A phenylalanine projects from near the start of one helix of the target, a putative invertase inhibitor from Telopea speciosissima. Beyond it runs a helical face rich in threonines and acidic side chains. The structures and binding effects described here all came from computer modelling, and none was measured.

Target sequence: MELIIENATKIGSRIKELWTDKKYGRDAKHVLQVCDEVYSNAVVDTIQAIDEFKSKDYFVASTLVDSVQTDATTCEDEFEEAGLKSPLTIEDNYFYQLTSIAITITEIVL

Starting 85-residue minibinder: SNDDIAYYNRVARKRMNDFVPHAGKIFDRLRERLAGNADADKVFKEEEALLDEIEKAPDDPALLAGYRGQLLALIGRLNKILAAQ

Computed backbone of the complex, before any changes:
Amino acid sequence: MELIIENATKIGSRIKELWTDKKYGRDAKHVLQVCDEVYSNAVVDTIQAIDEFKSKDYFVASTLVDSVQTDATTCEDEFEEAGLKSPLTIEDNYFYQLTSIAITITEIVL
Amino acid sequence: SNDDIAYYNRVARKRMNDFVPHAGKIFDRLRERLAGNADADKVFKEEEALLDEIEKAPDDPALLAGYRGQLLALIGRLNKILAAQ
Repeated sequence: MELIIENATKIGSRIKELWTDKKYGRDAKHVLQVCDEVYSNAVVDTIQAIDEFKSKDYFVASTLVDSVQTDATTCEDEFEEAGLKSPLTIEDNYFYQLTSIAITITEIVL
Repeated sequence: SNDDIAYYNRVARKRMNDFVPHAGKIFDRLRERLAGNADADKVFKEEEALLDEIEKAPDDPALLAGYRGQLLALIGRLNKILAAQ
């Protein structure tokens, strides 16, 4: 789960760099703002999931990890809906893979 | 602007619509494990009412975030009931 926090934080930094790039217009910056929001929430939710896991609240932890995984798909989906090529596809796909590992681990203890 | 607000409101609803099935799978697993438990039955009735409220709610990000927290709280209550069983 610590890798998820580290990766979400790095993606947040990447988004802030992209935000200042003048080649991105208004629609792209709206989607980047959504991506920044979902990855900020992913950090908060993953921290909560770790705490819930430590407290043996495994059903809450599992729900949170599932939700964290959809953050990567939300970012990619919003670029697609805007008709834009995502600059974050590699990062979003890797994050999805990391969350799949966490989901598998939480499923073992349910 | 109003267009920006409408966009973010739509995204908030989309995220809630993605979250509800995740919570639903967990509620279904807990329903199987807590079959016949009267304390759990009260929580499942609260879940049904909460899902109806969520469907009727406006697409307001703060309101939907609050409902998300309420769904998680119901799962936590069921987890405690299961542990005591």

The binder laid its first helix along this face, from target Arg26 and His30 at one end to that phenylalanine, Phe59, at the other. Its third helix covered target Phe59, Val60, Thr63 and Leu64. Each mutant was built on the best design so far and compared with it. Throughout, substituted residues are the binder's, and the partners they touch are the target's.

## Mutant 1

D3Y, H22S and R29F replaced Asp3, which had no steady partner, His22, which lay against Asp66 and Thr70, and Arg29, which paired with Glu107 and touched Leu110. The mutant scored far below the starting design. Tyr3 reached His30, Ser22 kept only Asp66, and Phe29 settled against Phe59. These new nonpolar contacts apparently could not compensate for the ones surrendered.

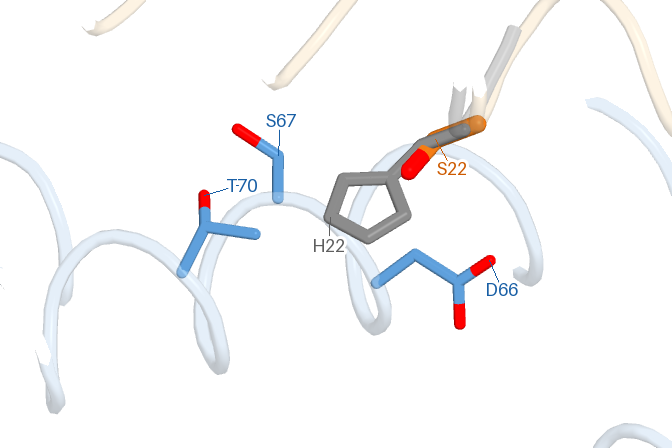
H22S near target Asp66, Ser67 and Thr70, with the old side chain gray, the new one orange and target residues blue. Each close-up shows one of several predicted models, with close polar atoms joined by dashes; some don't hold up in repeat predictions, and the text doesn't count them.

## Mutant 2

R15F removed an arginine that touched Val38 and paired with Asp71, while I26Y and L30W enlarged residues resting on Phe59. By the model, this mutant was much less likely to bind. It had no reliable placement, so its contacts could not be read. Lost charge pairing and crowding around Phe59 were both plausible causes.

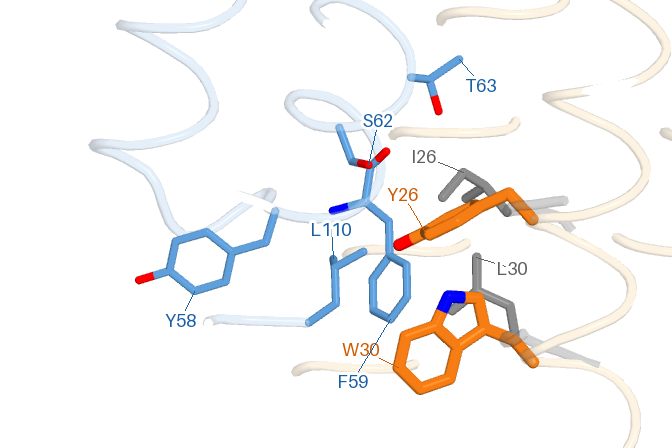
I26Y and L30W laid onto the earlier pose, beside target Phe59, Thr63 and Leu110.

## Mutant 3

Y8A, H22D and N79D altered the tyrosine on Gln33 and Val34, the histidine on Asp66 and Thr70, and the asparagine hydrogen-bonded to Asp57. The modelled interface deteriorated sharply. Ala8 lost its partners, Asp22 hydrogen-bonded to Thr70, and Asp79 bonded to the backbone of Phe59 and Val60 while sitting near the like-charged Asp57. Salt bridges to target Arg26 and Asp77 also vanished, suggesting a wider disturbance that no single substitution explained.

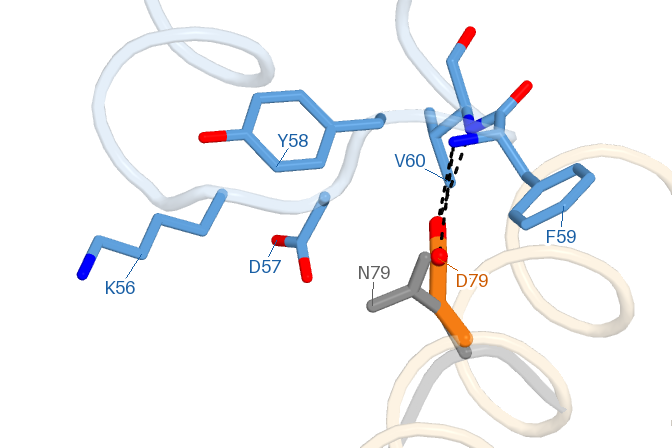
N79D beside target Asp57, Phe59 and Val60.

## Mutant 4

Phe19 lay across Thr63 and Ser67, Ile75 against Phe59, Val60 and Thr63, and Leu82 against Phe59. Changing them with F19H, I75M and L82V gave a much poorer predicted binder. Met75 kept the isoleucine's partners, but His19 only grazed the target and Val82 fell short of it. Thinner hydrophobic packing was the likely cost.

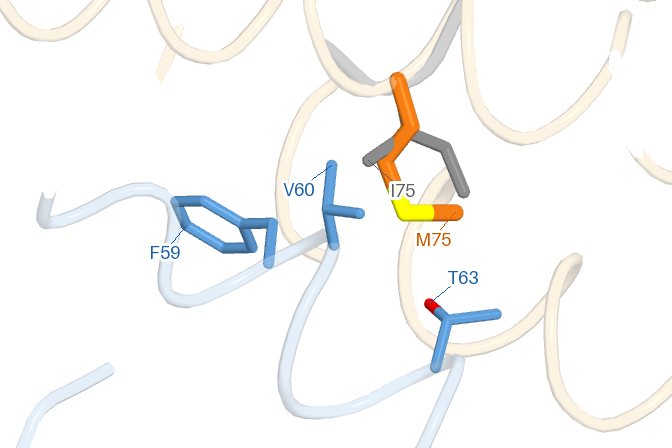
I75M against target Phe59, Val60 and Thr63.

## Mutant 5

Y7G removed a ring that covered His30 and Val34 and hydrogen-bonded to Glu78. L30V and I75L reshaped side chains touching Phe59. The combination was expected to reduce affinity. Gly7 touched nothing, Val30 still reached Phe59, and Leu75 lost Val60. Neighbouring binder residues also let go of target Arg26, Gln33 and Val34, so the first helix had probably loosened at its start.

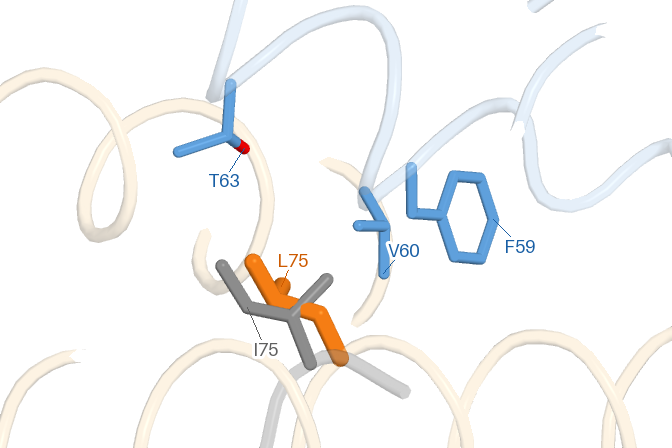
I75L beside target Phe59, Val60 and Thr63.

## Mutant 6

F19L, I26V and R68K trimmed the ring on Thr63 and Ser67, the isoleucine on Phe59, and an arginine linked to Asp45 and Ser67. This mutant scored below the starting design. Val26 kept Phe59 and Lys68 kept Asp45, but the hydrogen bond to Ser67 disappeared and Leu19 hardly reached the surface. Weaker coverage around target Ser67 may have been responsible.

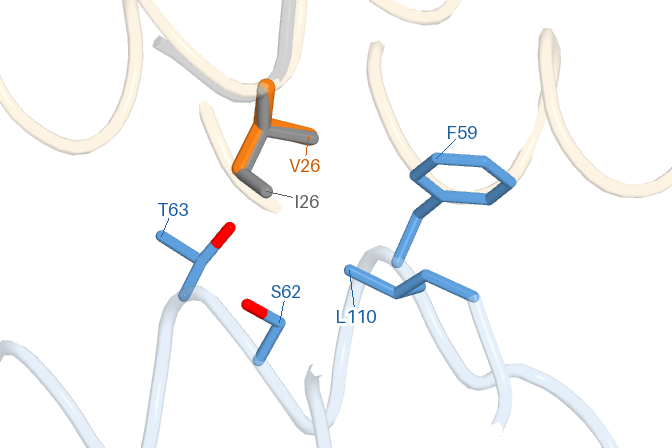
I26V near target Phe59, Ser62 and Thr63.

## Mutant 7

D4S, K25A and I26S shortened Asp4, bound to Arg26 and His30, Lys25, paired with Asp66, and Ile26, resting on Phe59. The modelled interface improved, and all three substitutions were carried forward.

Ser4 kept its hydrogen bond to His30, Ala25 made no lasting contact, and Ser26 hydrogen-bonded to Thr63. Binder Arg29 now lay against target Phe59, although binder Leu82 drifted from it. A small polar residue at 26 may have suited the threonine while leaving room for the arginine. Whatever the source of the gain, it came despite the lost salt bridges.

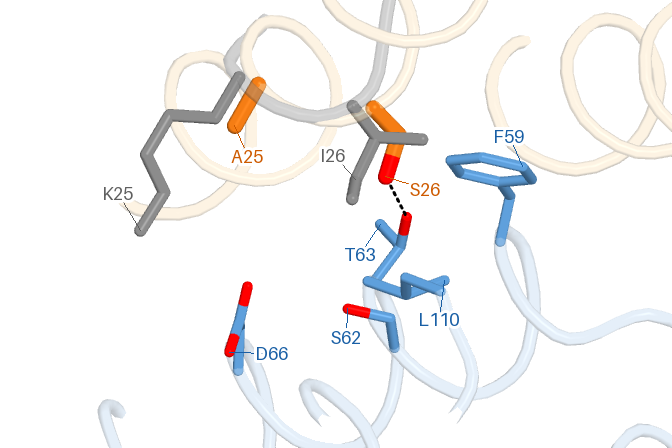
I26S and K25A near target Phe59, Thr63 and Asp66.

## Mutant 8

Y7R replaced the tyrosine on His30, Val34 and Glu78, while G76E and L82F changed residues that merely brushed Val60 and Phe59, respectively. The result was a poorer predicted binder than mutant 7. Arg7 paired with Glu78 and kept Val34 but lost His30, and Phe82 gained nothing. Glu76 sat near Glu52 and Asp57, where repulsion probably added to the cost.

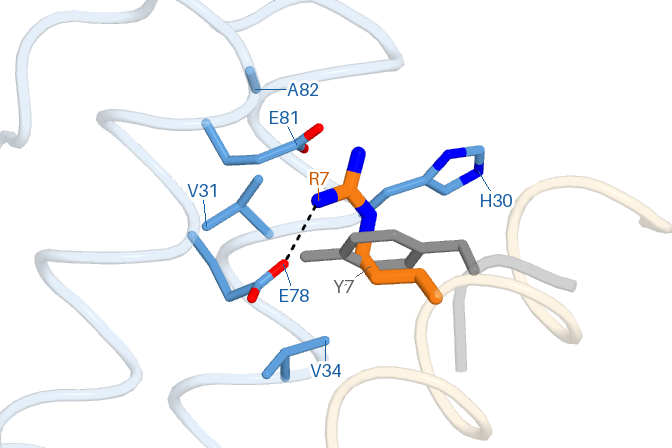
Y7R among target His30, Val34 and Glu78.

## Mutant 9

Arg15 paired with Glu37 and Asp71 and touched Val38, Leu30 rested on Phe59, and Arg68 held Asp45 and Ser67. With R15H, L30R and R68I, the mutant was far less likely to bind, by the model. No convincing complex emerged. Stripping arginines from acidic partners while putting a charge into a hydrophobic contact plausibly worked against both kinds of interaction.

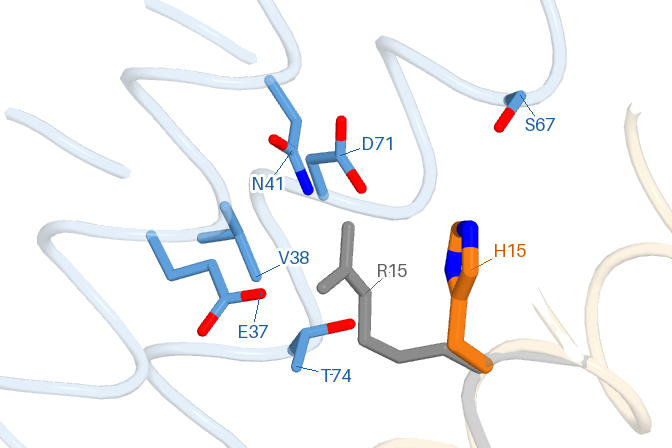
R15H laid onto the earlier pose, near target Glu37, Val38 and Asp71.

## Mutant 10

V11S, R29F and L82Q changed the valine on Val34 and Glu78, the arginine on Phe59 and Glu107, and the leucine at the fringe of Phe59. A large reduction in affinity was expected. Ser11 scarcely touched Val34, Phe29 kept only Phe59, and Gln82 stayed peripheral. Binder Lys14 and Arg15 also lost target Asp77 and Asp71, perhaps because the helix sat differently without its valine.

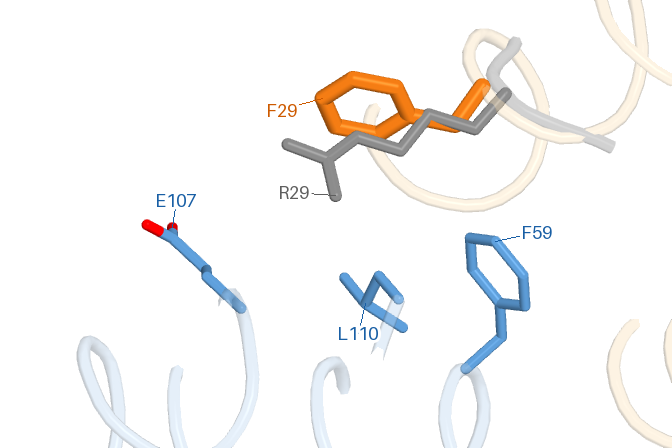
R29F near target Phe59, Glu107 and Leu110.

## Mutant 11

S4D reverted the serine bonded to His30, R29K altered the arginine on Phe59 and Glu107, and N79D changed the asparagine bonded to Asp57 and the nearby backbone. The mutant scored about level with mutant 7, which remained the best design so far. Asp4 regained Arg26, Lys29 kept Phe59 but lost Glu107, and Asp79 bonded to the backbone beside the like-charged Asp57. Gains and losses may have cancelled, and the Glu107 bridge did not appear indispensable.

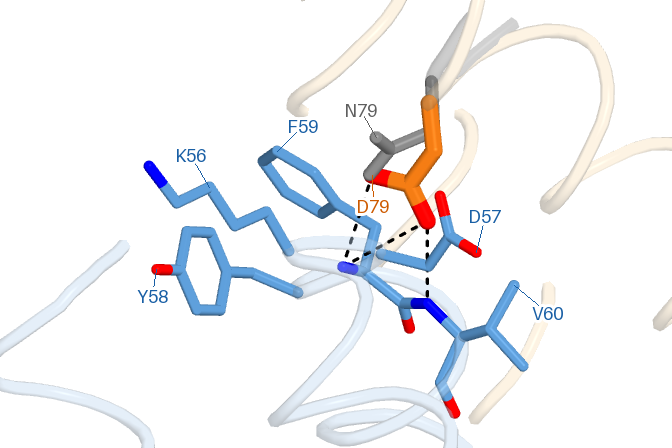
N79D near target Lys56, Asp57, Phe59 and Val60.

## Mutant 12

S4D was paired with Y8R, at the tyrosine on Gln33 and Val34, and H22D, at the histidine contacting Asp66, Ser67 and Thr70. Ser4 had bonded only to His30. This mutant was a better predicted binder than mutant 7, and all three substitutions were kept.

Asp4 recovered its salt bridge with Arg26, Arg8 only skimmed Gln33, and Asp22 hydrogen-bonded to Thr70 despite lying close to Asp66. Binder Lys14 gained a hydrogen bond to target Thr74. The restored bridge may have helped, but S4D and H22D had each appeared in mutants that brought no gain, so the contacts did not single out a cause.

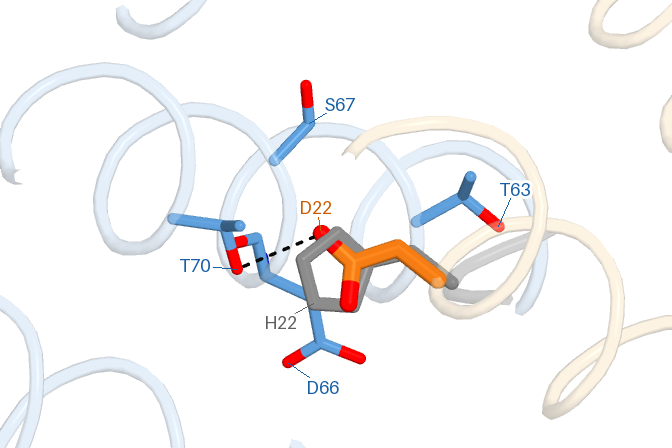
H22D beside target Asp66, Ser67 and Thr70.

## Mutant 13

R15E reversed the charge facing Glu37 and Asp71, R33M removed a hydrogen-bond donor to the Leu110 backbone, and L82N made a contact with Phe59 polar. The mutant scored far below mutant 12 and could not be placed with confidence. A glutamate between target carboxylates was the most obvious suspect, though it was not tested alone.

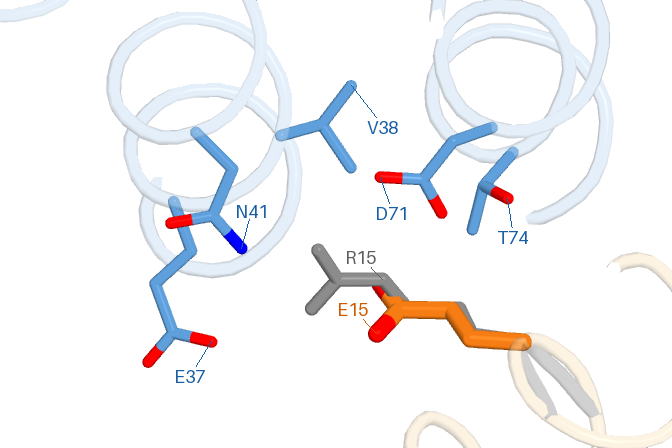
R15E laid onto the earlier pose, near target Glu37, Asp71 and Thr74.

## Mutant 14

Asp18 touched Thr70, Phe19 covered Thr63 and Ser67, and Leu30 met Phe59. D18T, F19H and L30M made binding much less likely, by the model, and left the binder without a dependable pose. Histidine at 19 had already packed poorly in mutant 4, so losing the larger, less polar ring may have mattered again.

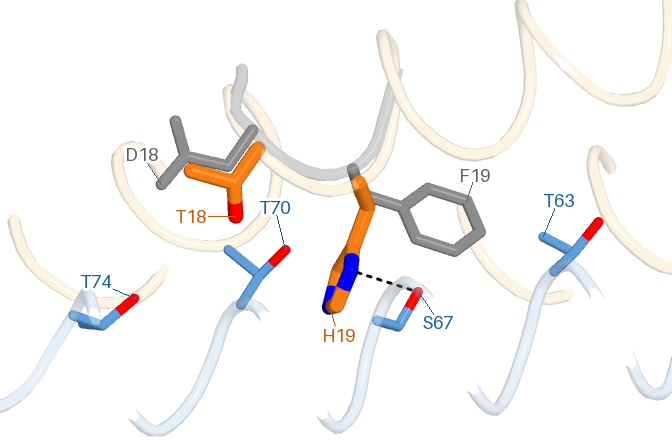
D18T and F19H near target Thr63, Ser67 and Thr70.

## Mutant 15

K14A removed the lysine bound to Thr74 and Asp77, R33K changed the arginine at the Leu110 backbone, and I75L rearranged the side chain on Phe59, Val60 and Thr63. The modelled interface deteriorated markedly. Ala14 had no partner, Lys33 moved onto Phe59, and Leu75 retained only Thr63. Leucine had also lost Val60 in mutant 5, suggesting that isoleucine's branching fitted this patch better.

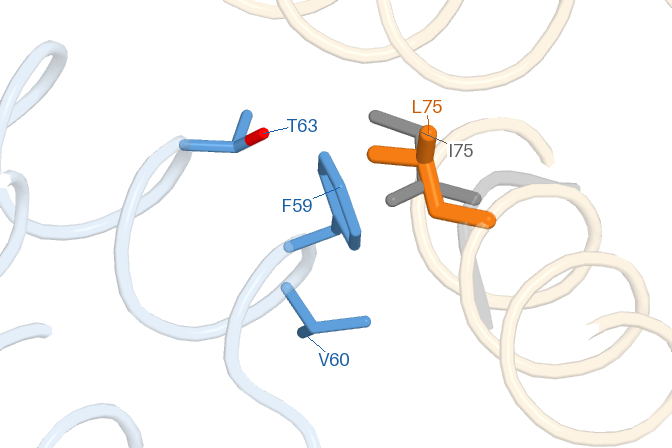
I75L next to target Phe59, Val60 and Thr63.

## Mutant 16

D3A, L30W and N79R replaced an aspartate barely reaching Arg26, the leucine on Phe59, and the asparagine nestled against Asp57 and Phe59. This was a far poorer predicted binder, with no trustworthy pose. As in mutant 2, tryptophan may have been too bulky beside target Phe59, and the long arginine could have worsened the crowding.

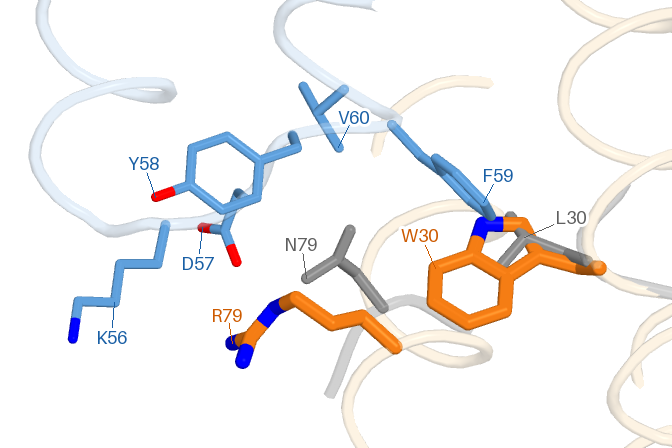
N79R and L30W near target Asp57, Phe59 and Val60.

## Mutant 17

D4Y, D18S and G76R changed the aspartate on Arg26 and His30, the aspartate on Thr70, and the glycine grazing Val60. Together they were expected to reduce affinity greatly. Tyr4 turned to Gln33, Ser18 nearly lost Thr70, and Arg76 paired with Glu52. Binder Lys14 swapped target Thr74 and Asp77 for Glu78 and Glu81, which suggested that the helix had slipped into a less favorable position.

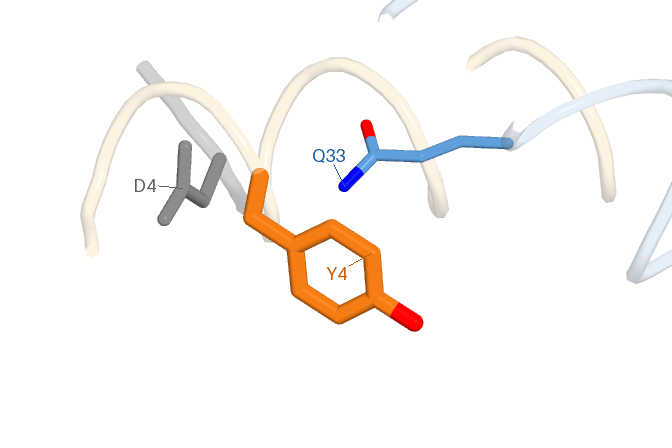
D4Y near target Gln33, with the old binder laid onto the new pose.

## Mutant 18

R8A shortened an arginine just touching Gln33, A25K restored a lysine where alanine made no contact, and N79D changed the asparagine on Asp57 and Phe59. The mutant scored below mutant 12. Ala8 touched nothing, Lys25 paired with Asp66 and Glu107, and Asp79 again bonded to the backbone near Asp57. The added bridges apparently did not offset that like-charge pairing and the contacts lost at target Thr74, Glu78 and Leu110.

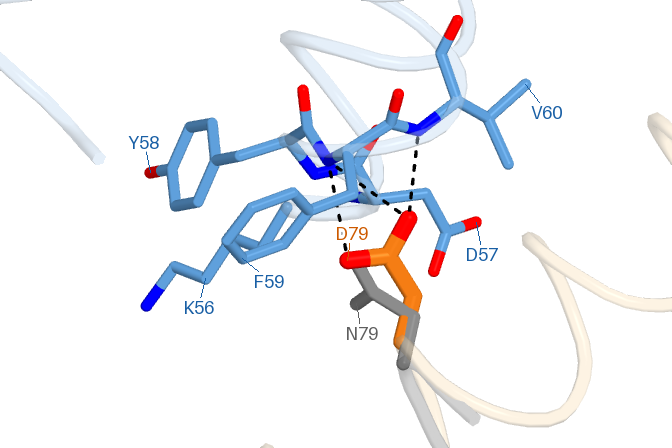
N79D beside target Asp57, Tyr58, Phe59 and Val60.

## What the target wants

Mutant 12 was the best design overall, a far better predicted binder than the start, with a confidently modelled interface. It carried Y8R, H22D, K25A and I26S, with position 4 returned to aspartate.

Final sequence: SNDDIAYRNRVARKRMNDFVPDAGASFDRLRERLAGNADADKVFKEEEALLDEIEKAPDDPALLAGYRGQLLALIGRLNKILAAQ

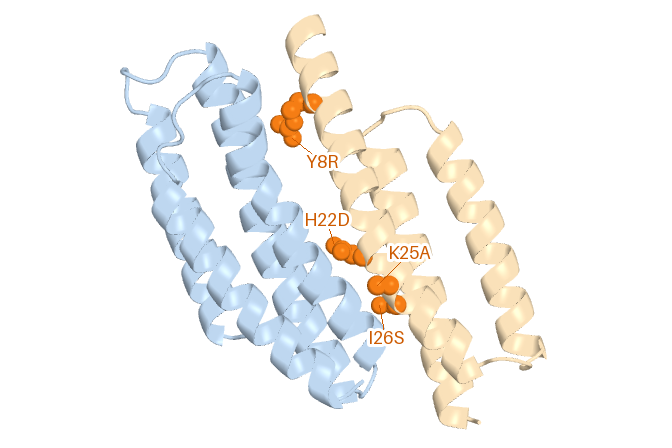
The final complex, with the target pale blue, the binder pale orange and side chains that differ from the start as orange spheres.

Because substitutions always came in groups, preferences at single positions remained inferences. The predictions favored a snug, mostly aliphatic surround for target Phe59, supplied by binder Leu30, Ile75 and Leu82, with Asn79 bonding to the backbone and Arg29 lying alongside. They also favored binder Phe19 and Leu72 over target Thr63, a small hydrogen-bonding residue at 26, and binder Tyr7 and Val11 over target Val34.

Along the acidic stretch, the predictions favored long basic side chains: binder Arg15 between target Glu37 and Asp71, Lys14 at Asp77, and Arg68 at Asp45. Every mutant that replaced Arg15 lost its pose. Binder Asp4 suited target Arg26 and His30, though serine was tolerated, and Asp22 was accommodated at target Thr70.

The changes to avoid, by the model, were aromatic bulk at binder positions 26, 29 and 30, loss of the rings at 7 and 19, loss of positive charge at 14 and 15, and a carboxylate at 76. Extra salt bridges at the margins did not reliably improve predicted binding, and are best sought only with the central packing intact.